User: The target is a DUF669 domain-containing protein from Eubacteriales.

Target sequence: MIRKPKNWENVKAATERIQLPVGGYIVKIVAAKTVSYNTDMGGQIDRLEIALDIAEGEYKGFYQADYDSGKRQSEDYKWKGVLRQYLPMEDGSENDEWRKSSLKAMMEAIEDSNGGYRYDWDKPESQLKGKTVGCVFRLEEWAMNDKKGWKAQPFKFVPVEAIHSGKFKIPKFKPHKDYQNDTPDNFQSDSRPASSAPAPSAYDPIDDEGDLPF

Starting binder: DDDDDDMDPNEMAEMYDVIVELRKALGPTKADKIFKEMYKAVKKNKVKKFKKKMKALKKKRPEVYDHVLDLYFDILAMGAKALERIMKAIAAEQ

Structure prediction before any mutation:
């Protein structure tokens, strides 16, 4: 027989942190704003940051729940569902053409997802709040304080119809720079003692400078 | 099957800026040698060999080394063609 613990009504139940599986989701834009950052190499980045949450299905409200839980532990906890979009600078560079192309794809995905909506260039980006769009996520490795894991991150917007029809691609996962084994598991297996490894393959010609396209 | 190597323009723009900053920090000649080694290592998925070649950089300029490794894994995720495309774009603007 289980005896009722003292002070039971005041005990806070342990909760497990839910992981978002990598995939495509229908999302709602929670906020959008242009921000500027300085890089630690002395550059400056101006970009659009779009906060989002899962709008439909099993994981609806995932980022709101994560945020509420995180705020209980730290007042500085940040919203985690953010897509970042670089903005055109109108400098004529090919880099600027990539910014324009990406921004156009993003805007078309949003417009195609919200019947009749067109982005009003005379109004601030906050007009995007409340819009629904498809979002493809990418699996990214994190590592901190001898711990590591994987999480799904917003990667790009697509039309809602692309999610409904399943016509989207999950991009290649992104490992963390401190990843030290050949597989994405958290066991460091003993590497075979390879100190007596044979001489480099006789066909190191594939490291030939002739294979470089630049 | 080349679909897995999609070059997302937003990431291309970000990596272009990182590569330009690295070229400023190291000088174009040294930076471009590192990018050539990066291209070879990404294509063959030989990160340990790449890190070994970067040991001198890690000792002399550890902050720059961290950015080089970050770039390596960004390029690994997009494919080596992303690096090729960026380097051609930079050369066209020189």
């Amino acid at each position: 027989m289980i005896r009722k613990p003292k002070n039971w009504e005041n005990v806070k139940a342990a909760t497990e942190r839910i992981q978002l599986p990598v995939g495509g989701y229908i999302v709602k834009i929670v906020a959008a704003k242009t921000v500027s950052y300085n890089t630690d190499m002395g550059g400056q980045i101006d970009r659009l940051e779009i906060a989002l949450d899962i709008a439909e299905g099993e994981y609806k409200g995932f980022y709101q729940a994560d945020y509420d839980s995180g705020k209980r532990q730290s007042e500085d906890y940040k919203w985690k569902g953010v897509l970042r979009q670089y903005l055109p600078m109108e400098d004529g560079s090919e880099n600027d053409e990539w910014r324009k192309s990406s921004l156009k794809a993003m805007m078309e995905a949003i417009e195609d997802s919200n019947g009749g909506y067109r982005y009003d260039w005379d109004k601030p980006e906050s007009q995007l709040k409340g819009k629904t769009v498809g979002c493809v996520f990418r699996l990214e490795e994190w590592a901190m304080n001898d711990k590591k894991g994987w999480k799904a991150q917003p990667f790009k917007f697509v039309p809602v119809e692309a999610i409904h029809s399943g016509k989207f691609k999950i991009p290649k996962f992104k490992p963390h720079k401190d990843y030290q084994n050949d597989t994405p598991d958290n066991f460091q297996s003993d590497s075979r003692p390879a100190s007596s490894a044979p001489a480099p393959s006789a066909y190191d010609p594939i490291d030939d400078e002739g294979d470089l396209p630049f | 099957d080349d679909d897995d190597d999609d070059m997302d323009p937003n990431e291309m723009a970000e990596m272009y800026d990182v590569i330009v900053e690295l070229r400023k920090a190291l000088g174009p000649t040294k930076a471009d040698k590192i990018f050539k080694e990066m291209y070879k290592a990404v294509k063959k998925n030989k990160v340990k060999k790449f890190k070994k070649k970067m040991k001198a950089l890690k000792k002399k300029r550890p902050e720059v080394y961290d950015h080089v490794l970050d770039l390596y894994f960004d390029i690994l995720a997009m494919g080596a063609k992303a690096l090729e495309r960026i380097m051609k774009a930079i050369a066209a603007e020189q």

The structures and effects discussed here come from prediction, not measurement, and may not reflect real binding.

Does p.His67Asn give this binder better predicted affinity than the starting design has?

Model: No, about equal affinity. Binder His67, in helix 5, hydrogen-bonds to target Asp40 and rests against Asp40 and Met41. The smaller Asn keeps only the Met41 contact, which suggests the hydrogen bond is dispensable. The starting design remains the running best.

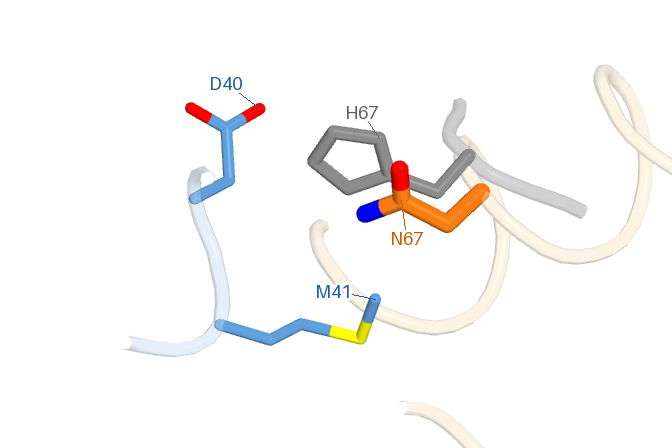
Binder p.His67Asn beside target Asp40 and Met41, with the old side chain gray, the new one orange and target residues blue. Throughout, dashed lines are the polar contacts of just the one model drawn; the text follows the consensus of the predictions, so the two can differ.

User: If we make p.Asp8Glu, do we lose predicted affinity?

Model: No, affinity is kept. Binder loop residue 8 still touches target Phe155, and the longer Glu reaches Lys156 to form a salt bridge. The added bridge brings no clear gain, so Asp stays.

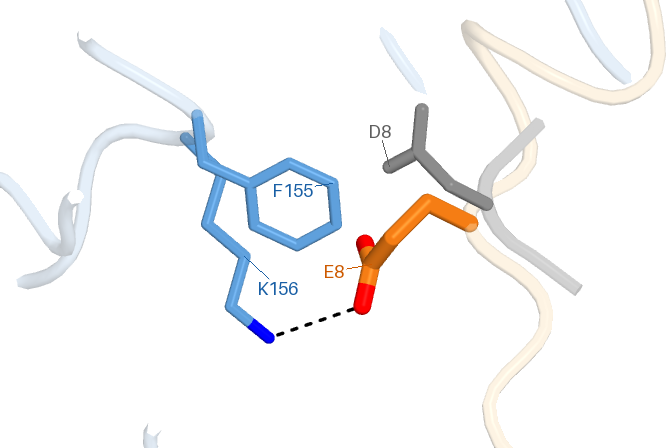
Binder p.Asp8Glu with target Phe155 and Lys156.

User: Is modelled binding better after p.Asn10Gln + p.Asp17Ser, or not?

Model: It's worse. Both sit in binder helix 2. Gln10 preserves Asn's hydrogen bonds to target Gln85 and the backbone of Arg84 and Tyr86. Ser17 still bonds to target Asn95, but replaces Asp's salt bridge to Arg99 with a hydrogen bond. Losing that charge pair is a plausible cause, though neither substitution is tested alone.

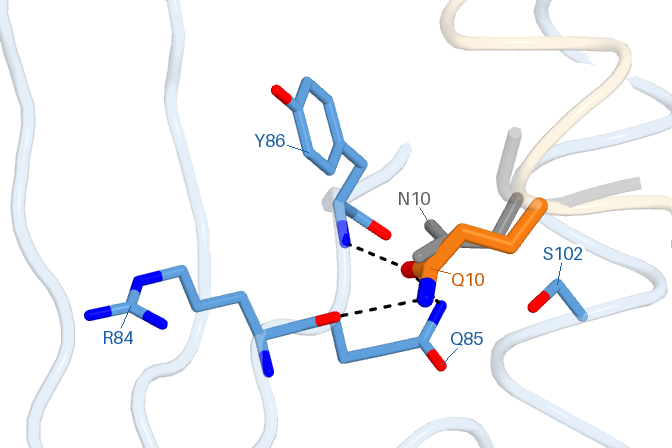
Binder p.Asn10Gln with target Arg84, Gln85, Tyr86 and Ser102.

User: Does p.Lys48Met bring about stronger predicted binding than that of the running best?

Model: No, binding matches it. Binder Lys48, in helix 4, only grazes target Gln180 and Asp182, and Met makes no lasting contact, so there seems little to lose.

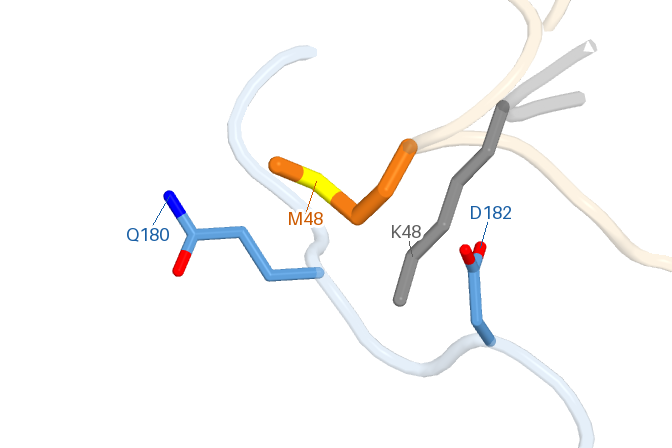
Binder p.Lys48Met near target Gln180 and Asp182.

User: Is p.Asp6Asn + p.Phe73Ala a neutral change as far as predicted binding goes?

Model: No, it's strongly beneficial, and this design becomes the running best. In binder helix 1, Asn6 gives up the salt bridge to target Lys169, which binder Asp5 takes over. In helix 5, Phe73 lies against target Pro175 and Lys177, whereas Ala touches only Pro175. Binder Leu76 gains contact with target Tyr179, while binder Asp70 loses its bridge to Lys177. Removing the bulky ring may let this target loop settle more comfortably, but the credit belongs to the pair.

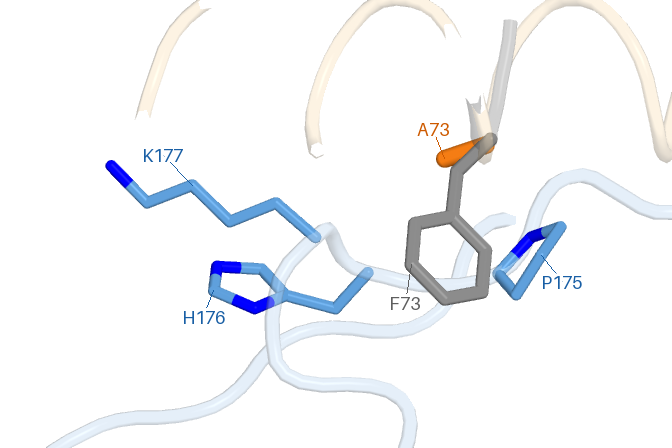
Binder p.Phe73Ala with target Pro175, His176 and Lys177.

User: Does p.Asn10His give better predicted affinity than the running best has?

Model: No, poorer affinity. Binder His10 lies against target Gln85 and Tyr86 and keeps the bond to Tyr86's backbone, but loses those to Gln85 and Arg84's backbone. Asn's compact amide both donates and accepts hydrogen bonds, and the ring probably cannot reproduce its geometry.

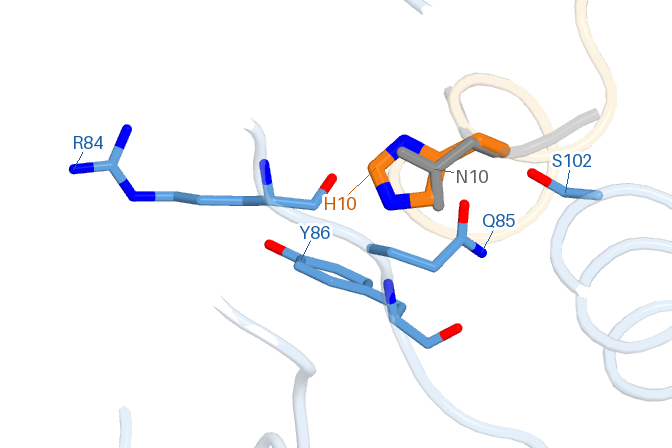
Binder p.Asn10His with target Arg84, Gln85, Tyr86 and Ser102.

User: If we make p.Pro9Asp, does predicted affinity fall?

Model: No, it holds level. Early in binder helix 2, Asp keeps Pro's contact with target Trp98 and adds a hydrogen bond to Ser101. That may offset the cost of putting a charge beside an aromatic ring. Pro stays.

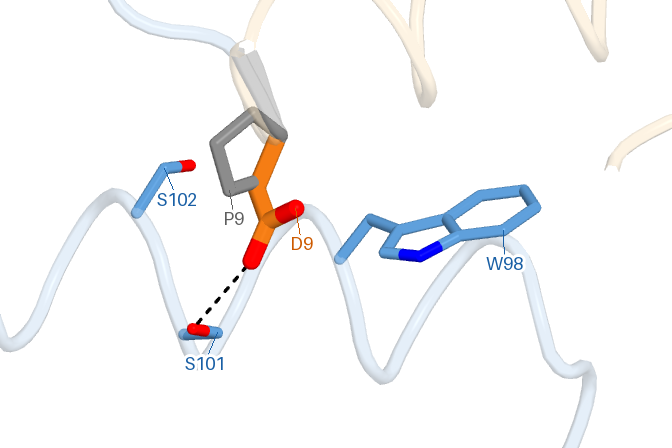
Binder p.Pro9Asp with target Trp98, Ser101 and Ser102.

User: Is modelled binding better after p.Lys36Ile + p.Glu37Asn, or not?

Model: No, it's worse. In binder helix 3, Lys36 lies along target Leu212 and Phe214, while Ile loses both. Position 37 has no stable contact either way. The binder also shifts, and its Tyr39 leaves target Leu212. Lysine's long hydrocarbon stem may reach where branched Ile cannot, although the substitutions are not separated.

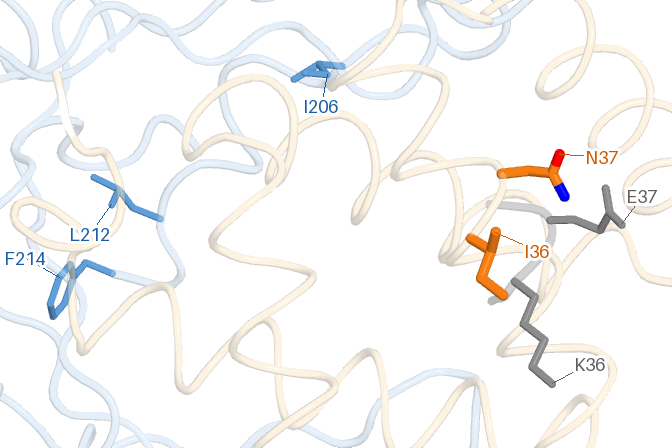
Binder p.Lys36Ile + p.Glu37Asn near target Ile206, Leu212 and Phe214.

User: Does p.Glu93Ala bring about stronger predicted binding than the running best shows?

Model: No, the two are comparable. Binder Glu93, in helix 6, touches target Ser93 and hydrogen-bonds to the backbone of target Glu94. Ala loses both without evident cost, so Glu apparently contributes little overall.

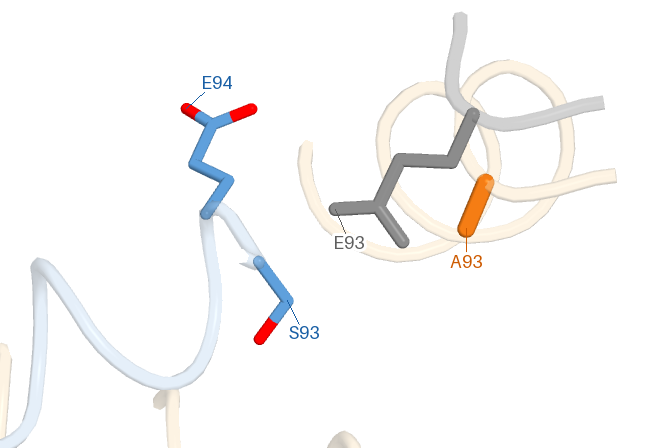
Binder p.Glu93Ala with target Ser93 and Glu94.

User: Is p.Glu93Asp neutral for predicted binding?

Model: No, it's beneficial, and it joins the running best. Binder Asp93 keeps the contact with target Ser93 and the backbone bond to Glu94, and now also nestles against Glu94. A shorter, less flexible side chain may make that bond more cheaply, which would explain why Asp helps while Glu does no better than Ala.

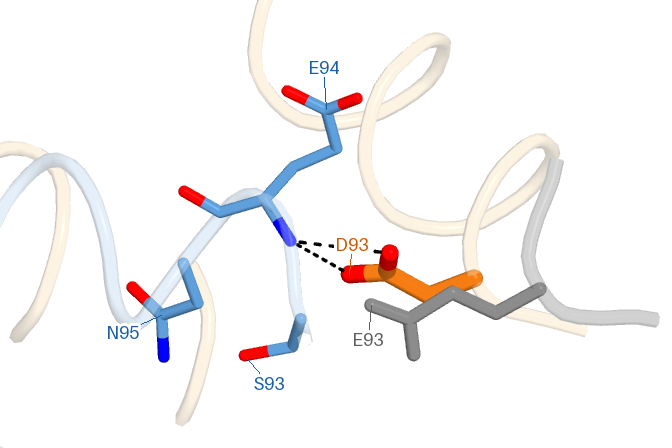
Binder p.Glu93Asp with target Ser93, Glu94 and Asn95.

User: Does p.Tyr16His + p.Lys40Glu give better predicted affinity than the running best has?

Model: No, much poorer affinity. In binder helix 2, His16 retains Tyr's contacts with target Asn95 and Trp98 and adds a hydrogen bond to Asn95. In helix 3, Glu40 loses Lys's contact with target Leu212, and binder Asp93 also lets go of target Glu94. The smaller ring may cover Trp98 less well, or the target's acidic tail may repel Glu; either substitution could be responsible.

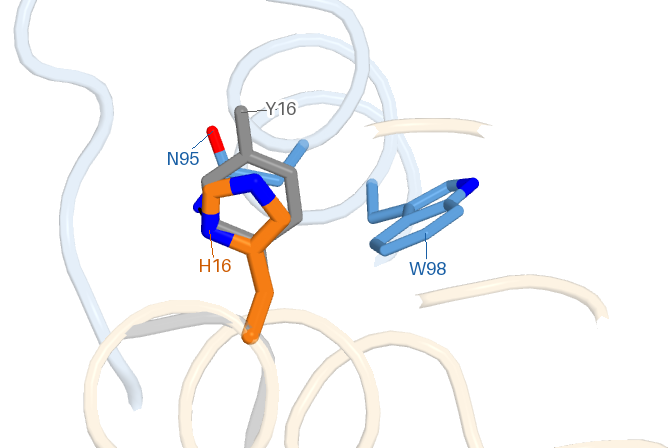
Binder p.Tyr16His with target Asn95 and Trp98.

User: If we make p.Glu84Trp, do we lose predicted affinity?

Model: No, it stays about the same. In binder helix 6, Glu84 touches target Pro213, whereas Trp spreads across Asp211, Leu212 and Pro213 and bonds to Asp211's backbone. However, binder Tyr39 and Lys40 lose contacts with that tail, so the gains and losses may cancel.

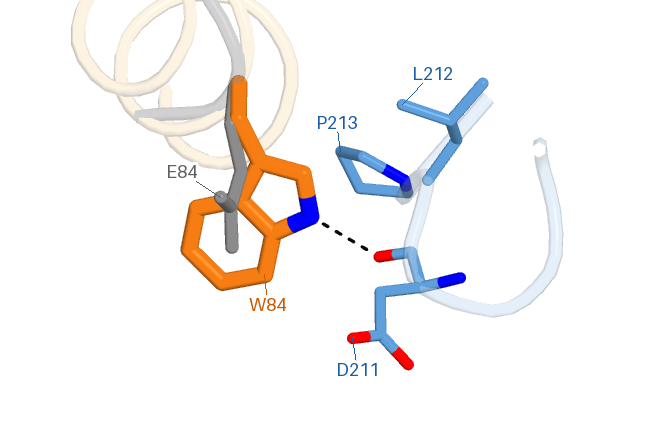
Binder p.Glu84Trp with target Asp211, Leu212 and Pro213, the old binder overlaid on the new pose.

User: Is modelled binding better after p.Pro9Val + p.Ala13Gln, or not?

Model: It's far worse. Binder Val9 adds target Arg99 to Pro's contacts with Trp98 and Ser102. Binder Ala13 only brushes the target, while Gln reaches Tyr86 and hydrogen-bonds to Asn95 and Arg99. Yet their helix 2 neighbors suffer: Glu14 loses its bond to target Tyr86, Tyr16 its contact with Trp98, and Asp17 its bond to Asn95. Crowding is a likely explanation, though it cannot be pinned on one substitution.

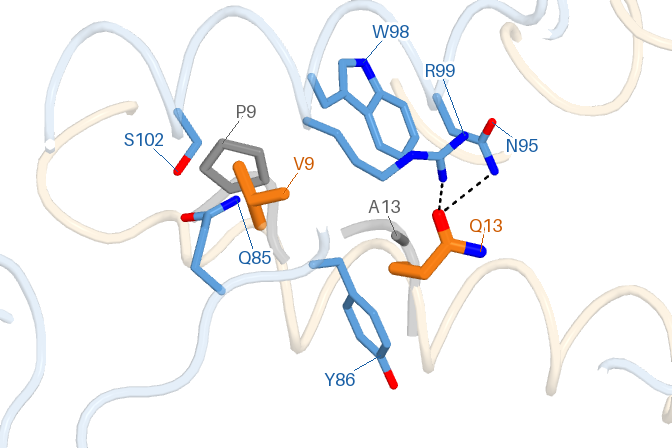
Binder p.Pro9Val + p.Ala13Gln with target Gln85, Tyr86, Asn95, Trp98, Arg99 and Ser102, the old binder overlaid on the new pose.

User: Does p.Phe35Leu bring about stronger predicted binding than that of the running best?

Model: No, binding is similar. Either side chain at this spot in binder helix 3 only skims target Phe214, so the aromatic ring seems unnecessary.

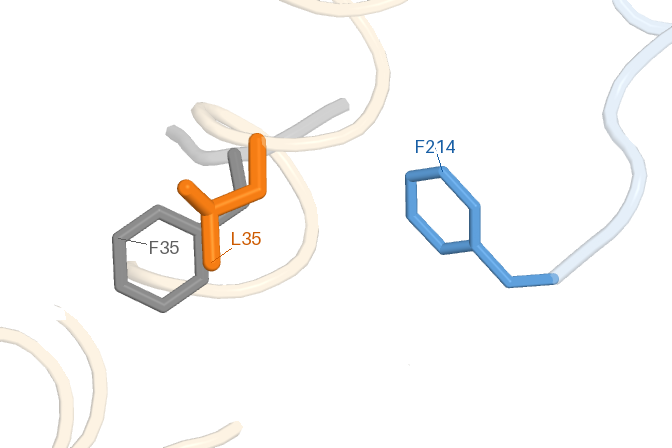
Binder p.Phe35Leu near target Phe214.

User: Is p.Asp1Ser + p.Leu76Lys neutral for predicted binding?

Model: Yes, neutral. The binder's first residue stays free of the target. In helix 5, Leu76 touches target Pro175 and bonds through its backbone to Lys172; Lys instead bonds to the backbone of target Asn181, perhaps an even trade.

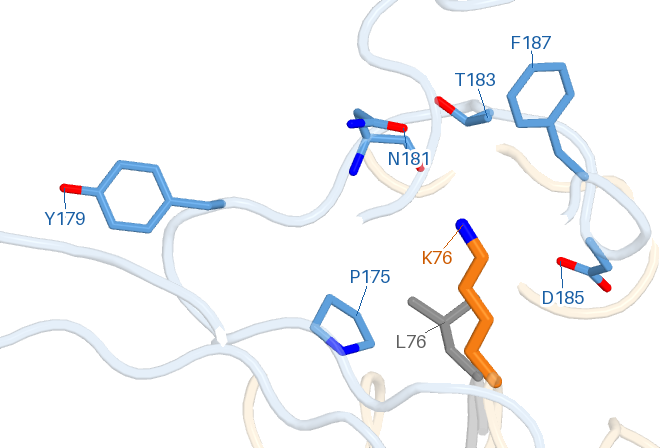
Binder p.Leu76Lys with target Pro175, Tyr179, Asn181, Thr183, Asp185 and Phe187.

User: Does p.Asp2Ser + p.Lys43Arg give better predicted affinity than the running best has?

Model: No, about equal affinity. Position 2, in binder helix 1, has no lasting contact before or after. In helix 3, Lys43 has none either, and Arg only grazes target Asp211. Both appear peripheral.

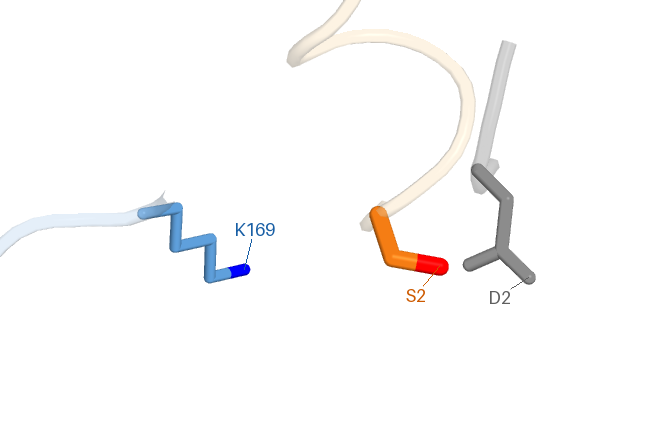
Binder p.Asp2Ser near target Lys169, the old binder overlaid on the new pose.

User: Which design is best overall?

Model: The one carrying p.Asp6Asn + p.Phe73Ala + p.Glu93Asp. It is predicted to bind far better than the starting design, with a confidently modelled interface.

Final binder: DDDDDNMDPNEMAEMYDVIVELRKALGPTKADKIFKEMYKAVKKNKVKKFKKKMKALKKKRPEVYDHVLDLYADILAMGAKALERIMKAIAADQ

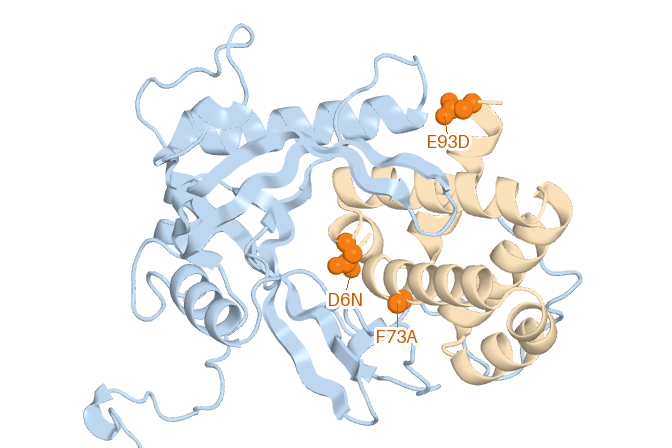
The final complex, with the target pale blue, the binder pale orange and side chains that differ from the start as orange spheres.

User: What does this target want from a binder?

Model: The predictions favor a closely fitted binder helix 2: Asn10's small amide against target Arg84 to Tyr86, aromatic Tyr16 against Trp98, and acidic Asp17 beside Asn95 and Arg99, with small Ala13 between them. They favor binder Lys36, Tyr39 and Lys40 offering long or aromatic side chains to the target's Leu212 to Phe214 tail. Small Ala73 facing target Pro175, together with Asn6, is preferred, as is short Asp93 at the backbone of target Glu94.

They argue against His at binder position 10 and, on evidence from paired substitutions only, against crowding positions 9 and 13, removing the charge at 17, shrinking the ring at 16, or replacing the lysines at 36 and 40. Extra contacts alone, as at positions 8 and 84, bring no predicted gain.